# Substitutions in a nanobody against the NUP145 peptidase S59 domain

The target was the peptidase S59 domain of nucleoporin NUP145 from *Chaetomium thermophilum*.

Target sequence: PGAYWMSPTADDIRAMNRMQRQRVVGFTVGRENVGSVQFKVPVDLSNINLDDLFGTIVILEPRSATVYPNAAKKPPMGKGLNVPALISLEHSWPRGGPTIKGRRLERHIERLKSIPDTTFESYDPETGVWAFSVEHF

Starting nanobody, numbered sequentially rather than by an antibody scheme: QVQLQESGGGLVQAGGSLRLSCAASGYTVSTAPHAWYRQAPGKEREFVAAIFKGGSTAYADSVKGRFTISRDNAKNTVYLQMNSLKPEDTAVYYCAAIARSSKNPRTYWGQGTQVTVSS

Structure prediction before any mutation:
């Protein structure tokens, strides 16, 4: 898996004043060749240690995205990064890879649609990009 | 230099349609995911639609079935086709892209285009 990134960059965020850091629009955390988490509403980053974000608060691994793996540190819904988000995960093919078609592909999509507490958005069989939304983490 | 320029906004009656355009320069639209956001007066800027590199799309619940995001690689342009418009859709619409113009991807924003839906 590739390197993590965020947008705006950590340096851009550190250059913001406090009011700006409390309402960051379009905040996205990604990992090259893995996927991304795009937060759908402005987020308050003023109380988050950006040096501890990648791989600790936001974990992107092949076919997996986790935000707040430590439940004791998860803020209430609507606070911090615990907000509605659009998640995309690359290369989320079923066993057998991108050439799977027919009923096996249909079953894969049904499986993706059945994951609790997520709203299926789309699946692209060629790239394996699976997109889904969550209301919270 | 990455730039995004929105156009196509305007005044339309409820039930009508508009197509917004987001002309991109400094990168190739097929290499980057794009999104539309909107901001109504007194409201927070909110997600509307996204299109990923492979062409997969995602939509906010409030616009599903009415709006379609697409792109035209030949014109290097992303579109938002808005049908069955409601007064609640009144907002400034912003195009965003996560594109590489340097080592790390960054989000670039257009200046926005006003859409006003009259009752």
């Amino acid at each position: 898996p590739g390197a993590y990134w965020m947008s705006p960059t950590a340096d851009d965020i550190r250059a913001m004043n406090r009011m700006q850091r409390q309402r960051v629009v379009g905040f996205t955390v990604g990992r090259e060749n893995v996927g991304s988490v795009q937060f759908k509403v402005p987020v308050d980053l003023s109380n988050i240690n950006l040096d501890d974000l990648f791989g600790t608060i936001v974990i992107l691994e092949p076919r997996s995205a986790t935000v707040y793996p430590n439940a004791a540190k998860k803020p209430p819904m609507g606070k911090g990064l615990n907000v509605p988000a659009l998640i995309s995960l690359e290369h989320s093919w079923p066993r057998g890879g991108p050439t799977i078609k027919g009923r096996r592909l249909e079953r894969h999509i049904e499986r993706l649609k059945s994951i609790p507490d997520t709203t299926f958005e789309s699946y692209d069989p060629e790239t394996g990009v699976w997109a889904f939304s969550v209301e919270h983490f | 230099q990455v730039q995004l320029q929105e156009s196509g906004g305007g005044l339309v009656q409820a039930g009508g349609s508009l197509r917004l355009s987001c002309a991109a320069s400094g990168y190739t639209v097929s290499t980057a995911p794009h999104a539309w956001y909107r901001q109504a007066p007194g409201k927070e800027r909110e997600f509307v639609a996204a299109i990923f590199k492979g062409g997969s799309t995602a939509y906010a619940d409030s616009v599903k079935g009415r709006f379609t995001i697409s792109r035209d690689n030949a014109k290097n342009t992303v579109y938002l086709q808005m049908n069955s418009l409601k007064p609640e859709d009144t907002a400034v619409y912003y195009c965003a892209a996560i594109a590489r113009s340097s080592k790390n991807p960054r989000t670039y924003w257009g200046q926005g285009t006003q859409v006003t839906v009259s009752s």

All structures and changes in binding described here were predicted by computer, not measured at the bench.

## Design 1: Phe56 and Arg58

The binder with phenylalanine in place of Ser56 and arginine in place of Ala58 was predicted to fall far short of the starting nanobody, the first incumbent. In CDR2, Ser56 had grazed target Ser122, Tyr123, Asp124 and Val129, while Ala58 rested against target Leu86 and Glu121. No reliable pose emerged. The larger side chains may have crowded this surface, but neither could be blamed alone.

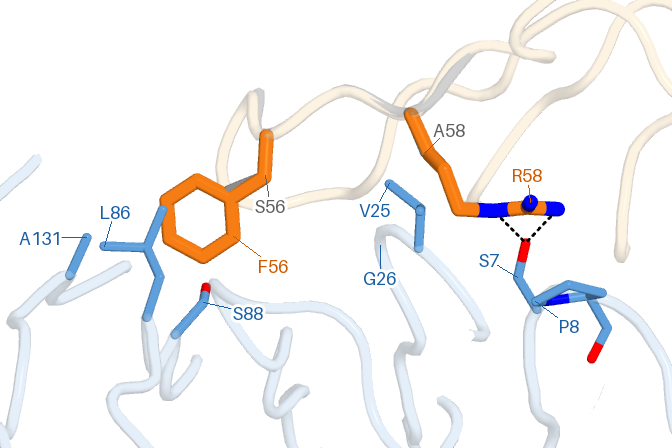
Phe56 and Arg58 (orange) with the old side chains (gray) overlaid on the new pose, and target residues including Val25, Leu86 and Ser88 (blue). Here and below, any dashes link polar atoms that lie close in one sampled model; the description keeps to bonds found in a majority of the models.

## Design 2: Leu98

In the modelled complex, the variant with leucine in place of Ile98 bound about as favorably as the incumbent. This CDR3 position had packed against target Trp5 and Thr28, and the similarly hydrophobic leucine retained Trp5. Contacts elsewhere with target Ser88, Glu121 and Ser122 disappeared without evident cost. The incumbent stayed.

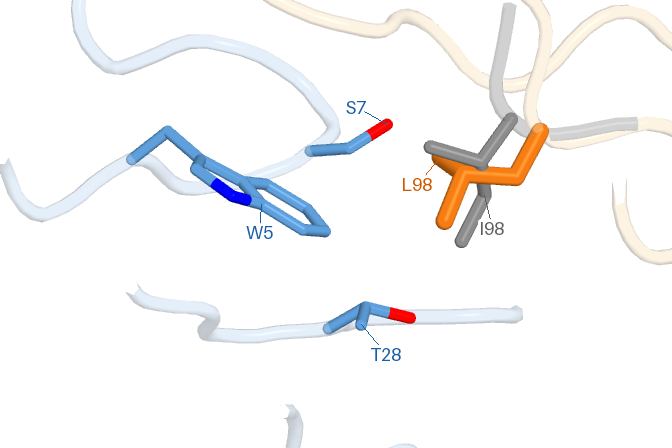
Leucine in place of Ile98, with target Trp5, Ser7 and Thr28.

## Design 3: Lys54

Lysine in place of Gly54 was a large predicted setback. The CDR2 glycine had lain at the edge of target Asp124 and Thr127, and the variant could not be placed with confidence. A nearby aspartate might seem to invite lysine, but the loop may have needed glycine's small size or backbone freedom.

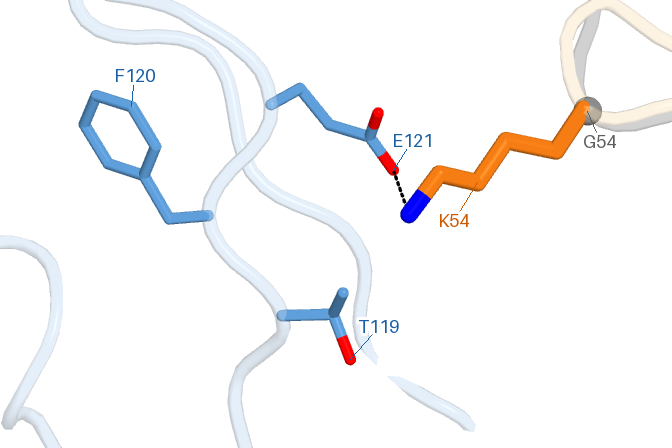
Lysine in place of Gly54, with the old binder overlaid on the new pose and target Thr119, Phe120 and Glu121.

## Design 4: Ile56

The binder with isoleucine in place of Ser56 was expected to bind less avidly than the incumbent. Serine had lightly touched a patch including target Ser122 and Asp124, whereas isoleucine left the pose uncertain. A branched hydrocarbon probably suited those polar neighbors poorly.

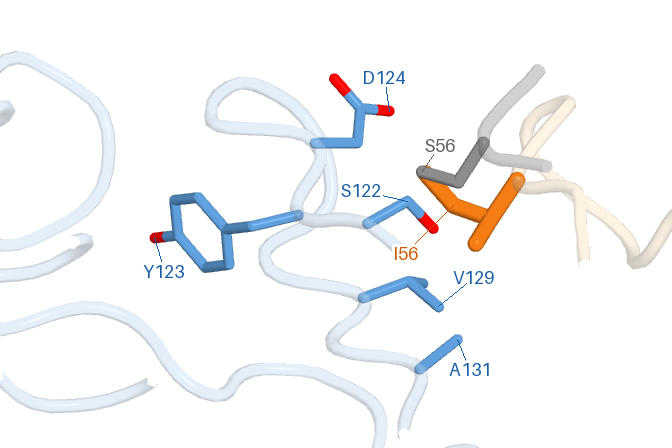
Isoleucine in place of Ser56, with target Ser122, Tyr123, Asp124 and Val129.

## Design 5: Phe98 and Leu107

Phenylalanine in place of Ile98 and leucine in place of Thr107, both in CDR3, were together predicted to be highly detrimental. Ile98 had leaned on target Trp5 and Thr28, and Thr107 had hydrogen-bonded to target Ser7 through both backbone and side chain. No dependable pose remained. The missing hydroxyl, the bulky ring or both could have been responsible.

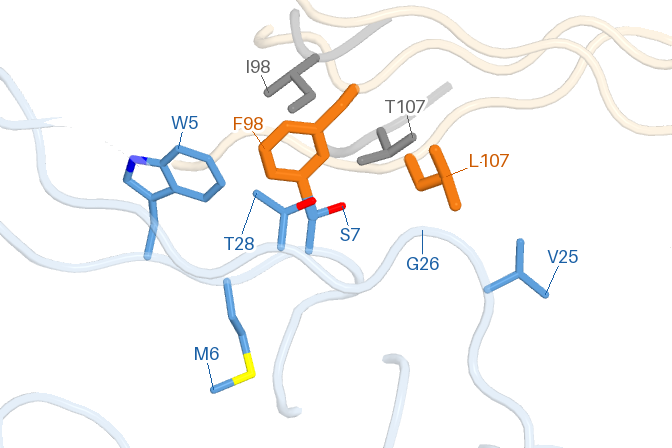
The Phe98 and Leu107 substitutions, with target Trp5, Ser7 and Thr28.

## Design 6: Tyr52 and Pro98

The binder with tyrosine in place of Phe52 and proline in place of Ile98 was predicted to underperform the incumbent badly. Phe52 in CDR2 had covered target Leu86, Ser88 and Ala131, and Ile98 had met target Trp5 and Thr28. With no trustworthy pose, the cause stayed open: tyrosine might have buried a hydroxyl, or proline might have distorted CDR3.

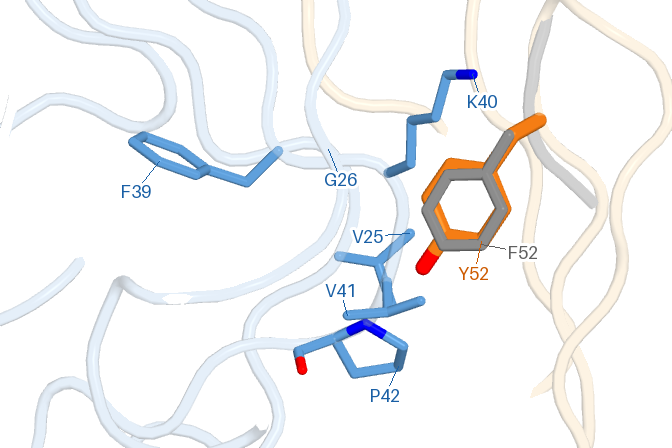
Tyrosine in place of Phe52, with the old binder overlaid on the new pose and target Val25, Phe39 and Lys40.

## Design 7: Asn106

In the computed complex, the variant with asparagine in place of Arg106 bound far less favorably than the incumbent. The CDR3 arginine had formed a salt bridge with target Asp12, and the variant found no convincing placement. The short, neutral asparagine may have been unable to make a useful contact there.

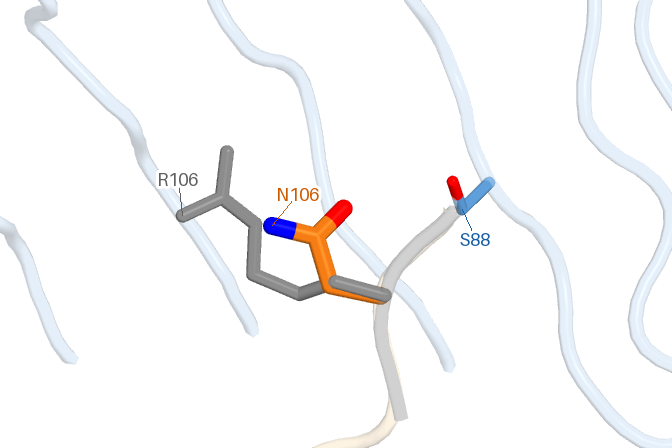
Asparagine in place of Arg106, with the old binder overlaid on the new pose and target Ser88.

## Design 8: Tyr50, Met52, Ile58 and Tyr98

Tyrosine in place of Ala50, methionine in place of Phe52, isoleucine in place of Ala58 and tyrosine in place of Ile98 added up to a large predicted setback. The original CDR2 residues had all bordered target Leu86, Ala50 only faintly, while Ile98 lay on target Trp5 and Thr28. Overfilling was plausible, but the pose was unreliable and no substitution could be singled out.

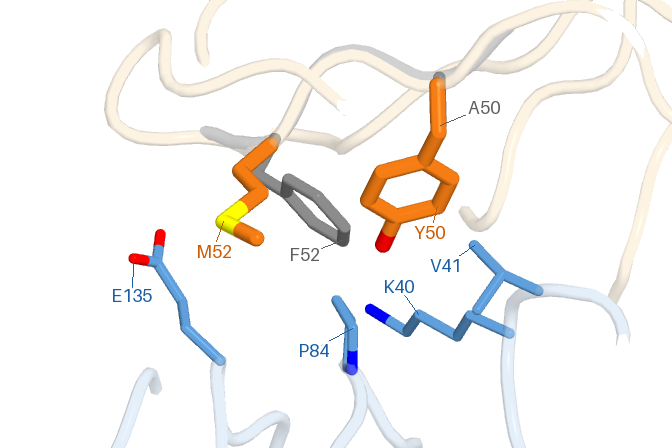
The Tyr50 and Met52 substitutions, with the old binder overlaid on the new pose and target Lys40, Val41, Pro84 and Glu135.

## Design 9: Asn56

The binder with asparagine in place of Ser56 was expected to bind far more avidly than the incumbent. Where serine had only skimmed the surface, asparagine packed against target Ser122 and Asp124 and hydrogen-bonded to target Ser122 and the backbone of target Val129. Its amide apparently supplied both reach and the polarity that isoleucine lacked. This design became the incumbent.

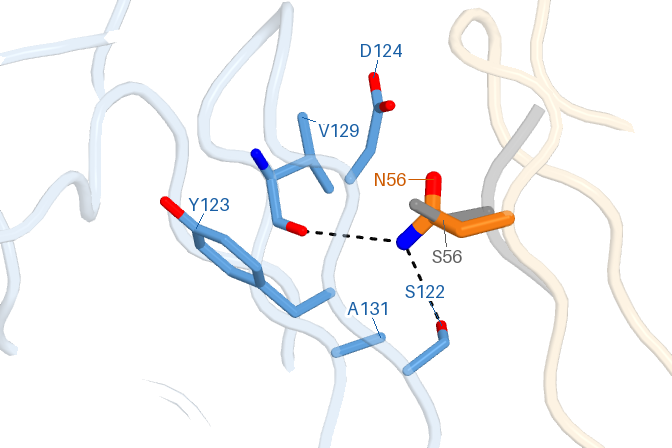
Asparagine in place of Ser56, with target Ser122, Asp124 and Val129.

## Design 10: Gly105 and Tyr106

Glycine in place of Pro105 and tyrosine in place of Arg106 were jointly predicted to benefit binding. Proline had packed against target Trp5, whereas glycine, which is flexible and has the backbone NH that proline lacks, made a main-chain hydrogen bond with target Met6. Arg106 had only brushed target Ser7 and Asp12 in the incumbent, and tyrosine settled against target Thr9.

Binder Tyr37, Arg100 and Asn104 also gained packing against target Val25, Trp5 and Thr9, respectively. The two CDR3 substitutions could not be credited separately, and both were carried forward.

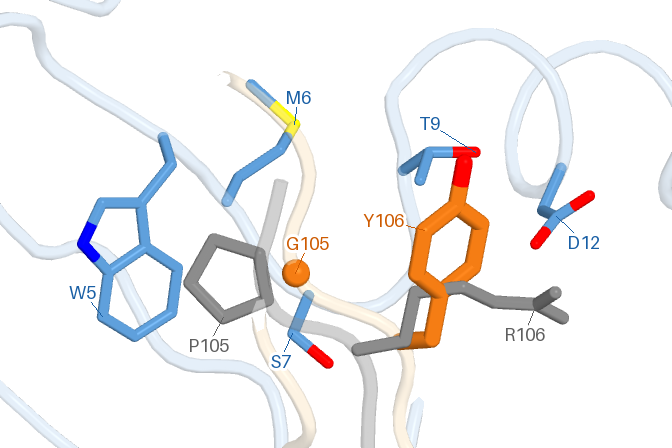
The Gly105 and Tyr106 substitutions, with target Trp5, Met6, Thr9 and Asp12.

## Design 11: Gly56

The binder with glycine in place of Asn56 probably underperformed the incumbent, according to the prediction. Glycine gave up the amide's hydrogen bonds and scarcely reached target Ser122, which would account for a decline. Elsewhere, binder Thr107 traded its backbone hydrogen bond to target Ser7 for packing against target Pro8, and binder Ile98 gained contact with target Ser7. The incumbent stayed.

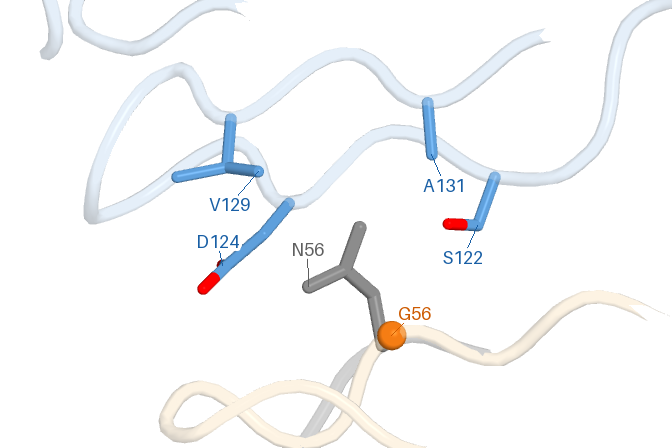
Glycine in place of Asn56, with target Ser122, Asp124 and Val129.

## Design 12: Gly56, Leu98, Leu99 and Ser103

The variant with glycine in place of Asn56, leucine in place of Ile98, leucine in place of Ala99 and serine in place of Lys103 was predicted to bind more favorably than the incumbent. Gly56 again lost the hydrogen bonds. In CDR3, Leu98 kept target Trp5 but not Thr28, position 99 made no stable contact before or after, and Ser103, like the lysine, only grazed target Tyr4 and Trp5. These contacts did not explain the gain. All four substitutions passed into the new incumbent.

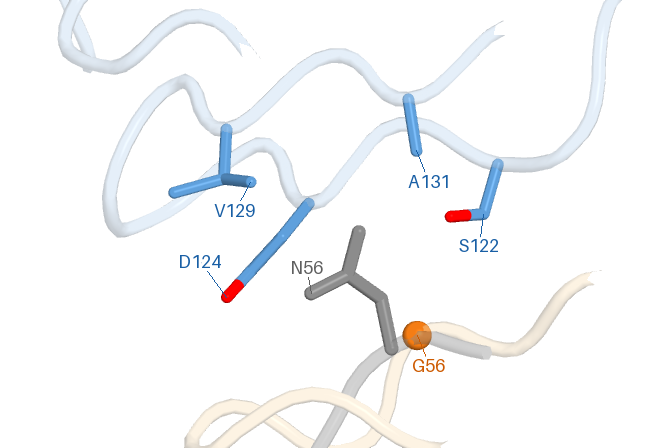
Glycine in place of Asn56, with target Ser122, Asp124, Val129 and Ala131.

## Design 13: Gln35

Glutamine in place of Ala35 was a severe predicted setback. The CDR1 alanine had hardly reached target Gln38, whereas glutamine packed against it. Binder Leu98 gained contact with target Thr28, but binder Tyr59 lost its backbone hydrogen bond to target Glu121. The longer side chain may have nudged the nanobody out of position, so extra contact need not mean a better fit.

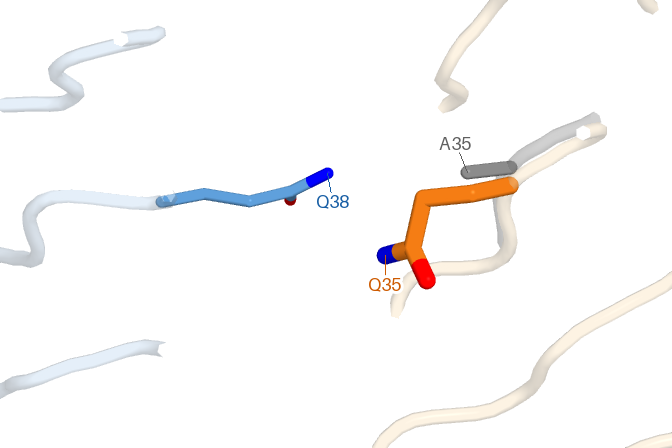
Glutamine in place of Ala35, with target Gln38.

## Design 14: Leu52

The binder with leucine in place of Phe52 was expected to bind about as avidly as the incumbent. The ring's packing against target Leu86, Ser88 and Ala131 gave way to glancing contacts. Binder Phe47 also lost its packing against target Leu86, and binder Thr57 and Tyr59 lost backbone hydrogen bonds to target Ser122 and Glu121. Why this cost so little was unclear, and Phe52 was retained.

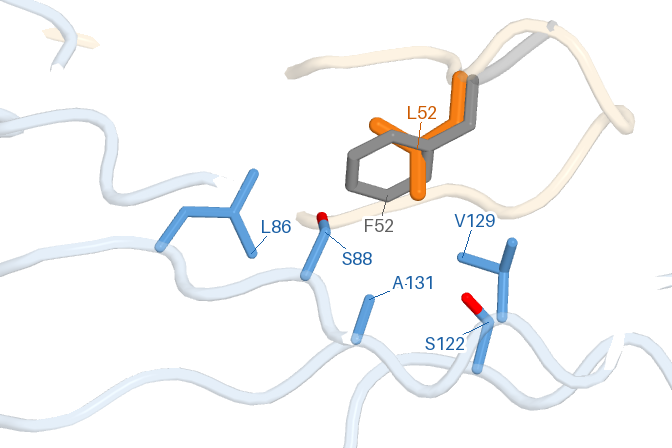
Leucine in place of Phe52, with target Leu86, Ser88 and Ala131.

## Design 15: His105

Histidine in place of Gly105 was predicted to be strongly detrimental. The glycine backbone had hydrogen-bonded to target Met6 and Ser7, and histidine yielded no credible pose. Its ring may have kept CDR3 from lying close to that target strand.

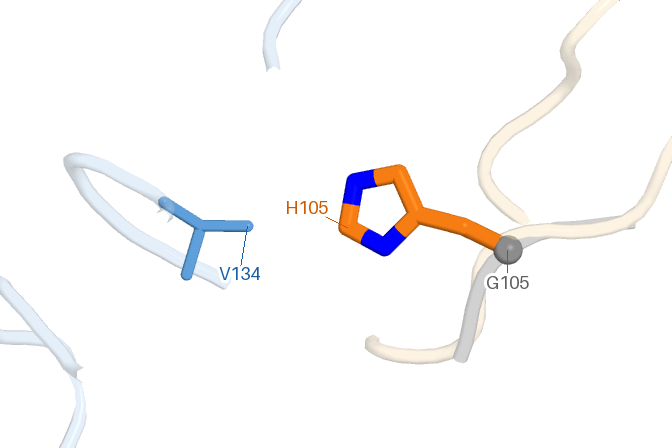
Histidine in place of Gly105, with the old binder overlaid on the new pose and target Val134.

## Design 16: Met33

The binder with methionine in place of Pro33 was predicted to outbind the incumbent. The CDR1 proline had made no lasting contact, while methionine lightly touched target Gln38 and Leu86, and binder Leu98 gained packing against target Thr28. Such light contact explained little, so the benefit may have come from a change in loop shape. Met33 was kept.

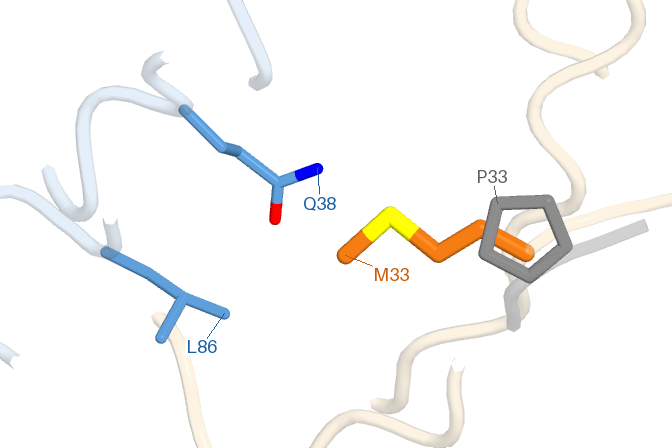
Methionine in place of Pro33, with target Gln38 and Leu86.

## The resulting nanobody

Design 16 was the best overall, with a confidently modelled interface and far better predicted binding than the start. It differed from the start by Met33, Gly56, Leu98, Leu99, Ser103, Gly105 and Tyr106.

Final sequence: QVQLQESGGGLVQAGGSLRLSCAASGYTVSTAMHAWYRQAPGKEREFVAAIFKGGGTAYADSVKGRFTISRDNAKNTVYLQMNSLKPEDTAVYYCAALLRSSSNGYTYWGQGTQVTVSS

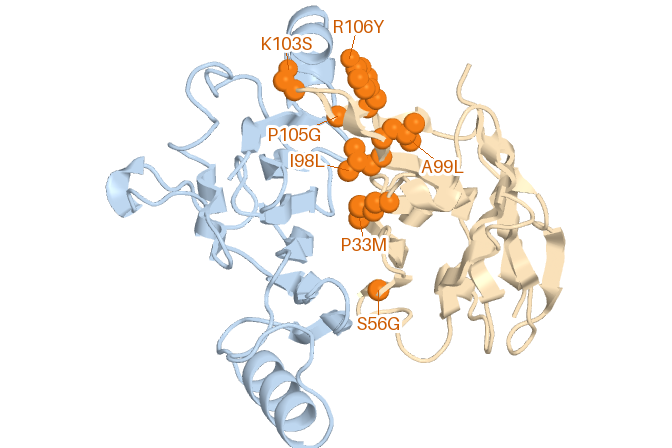
The whole final complex, with the target pale blue, the binder pale orange and side chains that differ from the start as orange spheres.

## What this target wants from a binder

The predictions favored a CDR3 lying close along the target strand from Trp5 to Ser7. That meant an aliphatic side chain at binder position 98, glycine at 105, and Thr107 hydrogen-bonding to target Ser7. Nearby, binder Tyr106 packed against target Thr9, and binder Arg100 paired with target Glu32.

Around target Leu86 and Gln38, they favored methionine at binder position 33, small residues at 35 and 58, and phenylalanine or leucine at 52. At binder position 56, asparagine was the best single substitution, although glycine served in the best combination.

The framework contributed too, with binder Tyr37, Arg45 and Trp109 against target Val25, binder Phe47 against target Lys40 and Leu86, and salt bridges from binder Glu44 and Lys64 to target Arg23 and Glu121. These positions were never varied.

The predictions disfavored Gln35, Lys54, Ile56, His105 and Asn106 in the binder. Most of these enlarged a small residue close to the target, which suggested avoiding added bulk unless there is room for it and a chemically suitable partner within reach.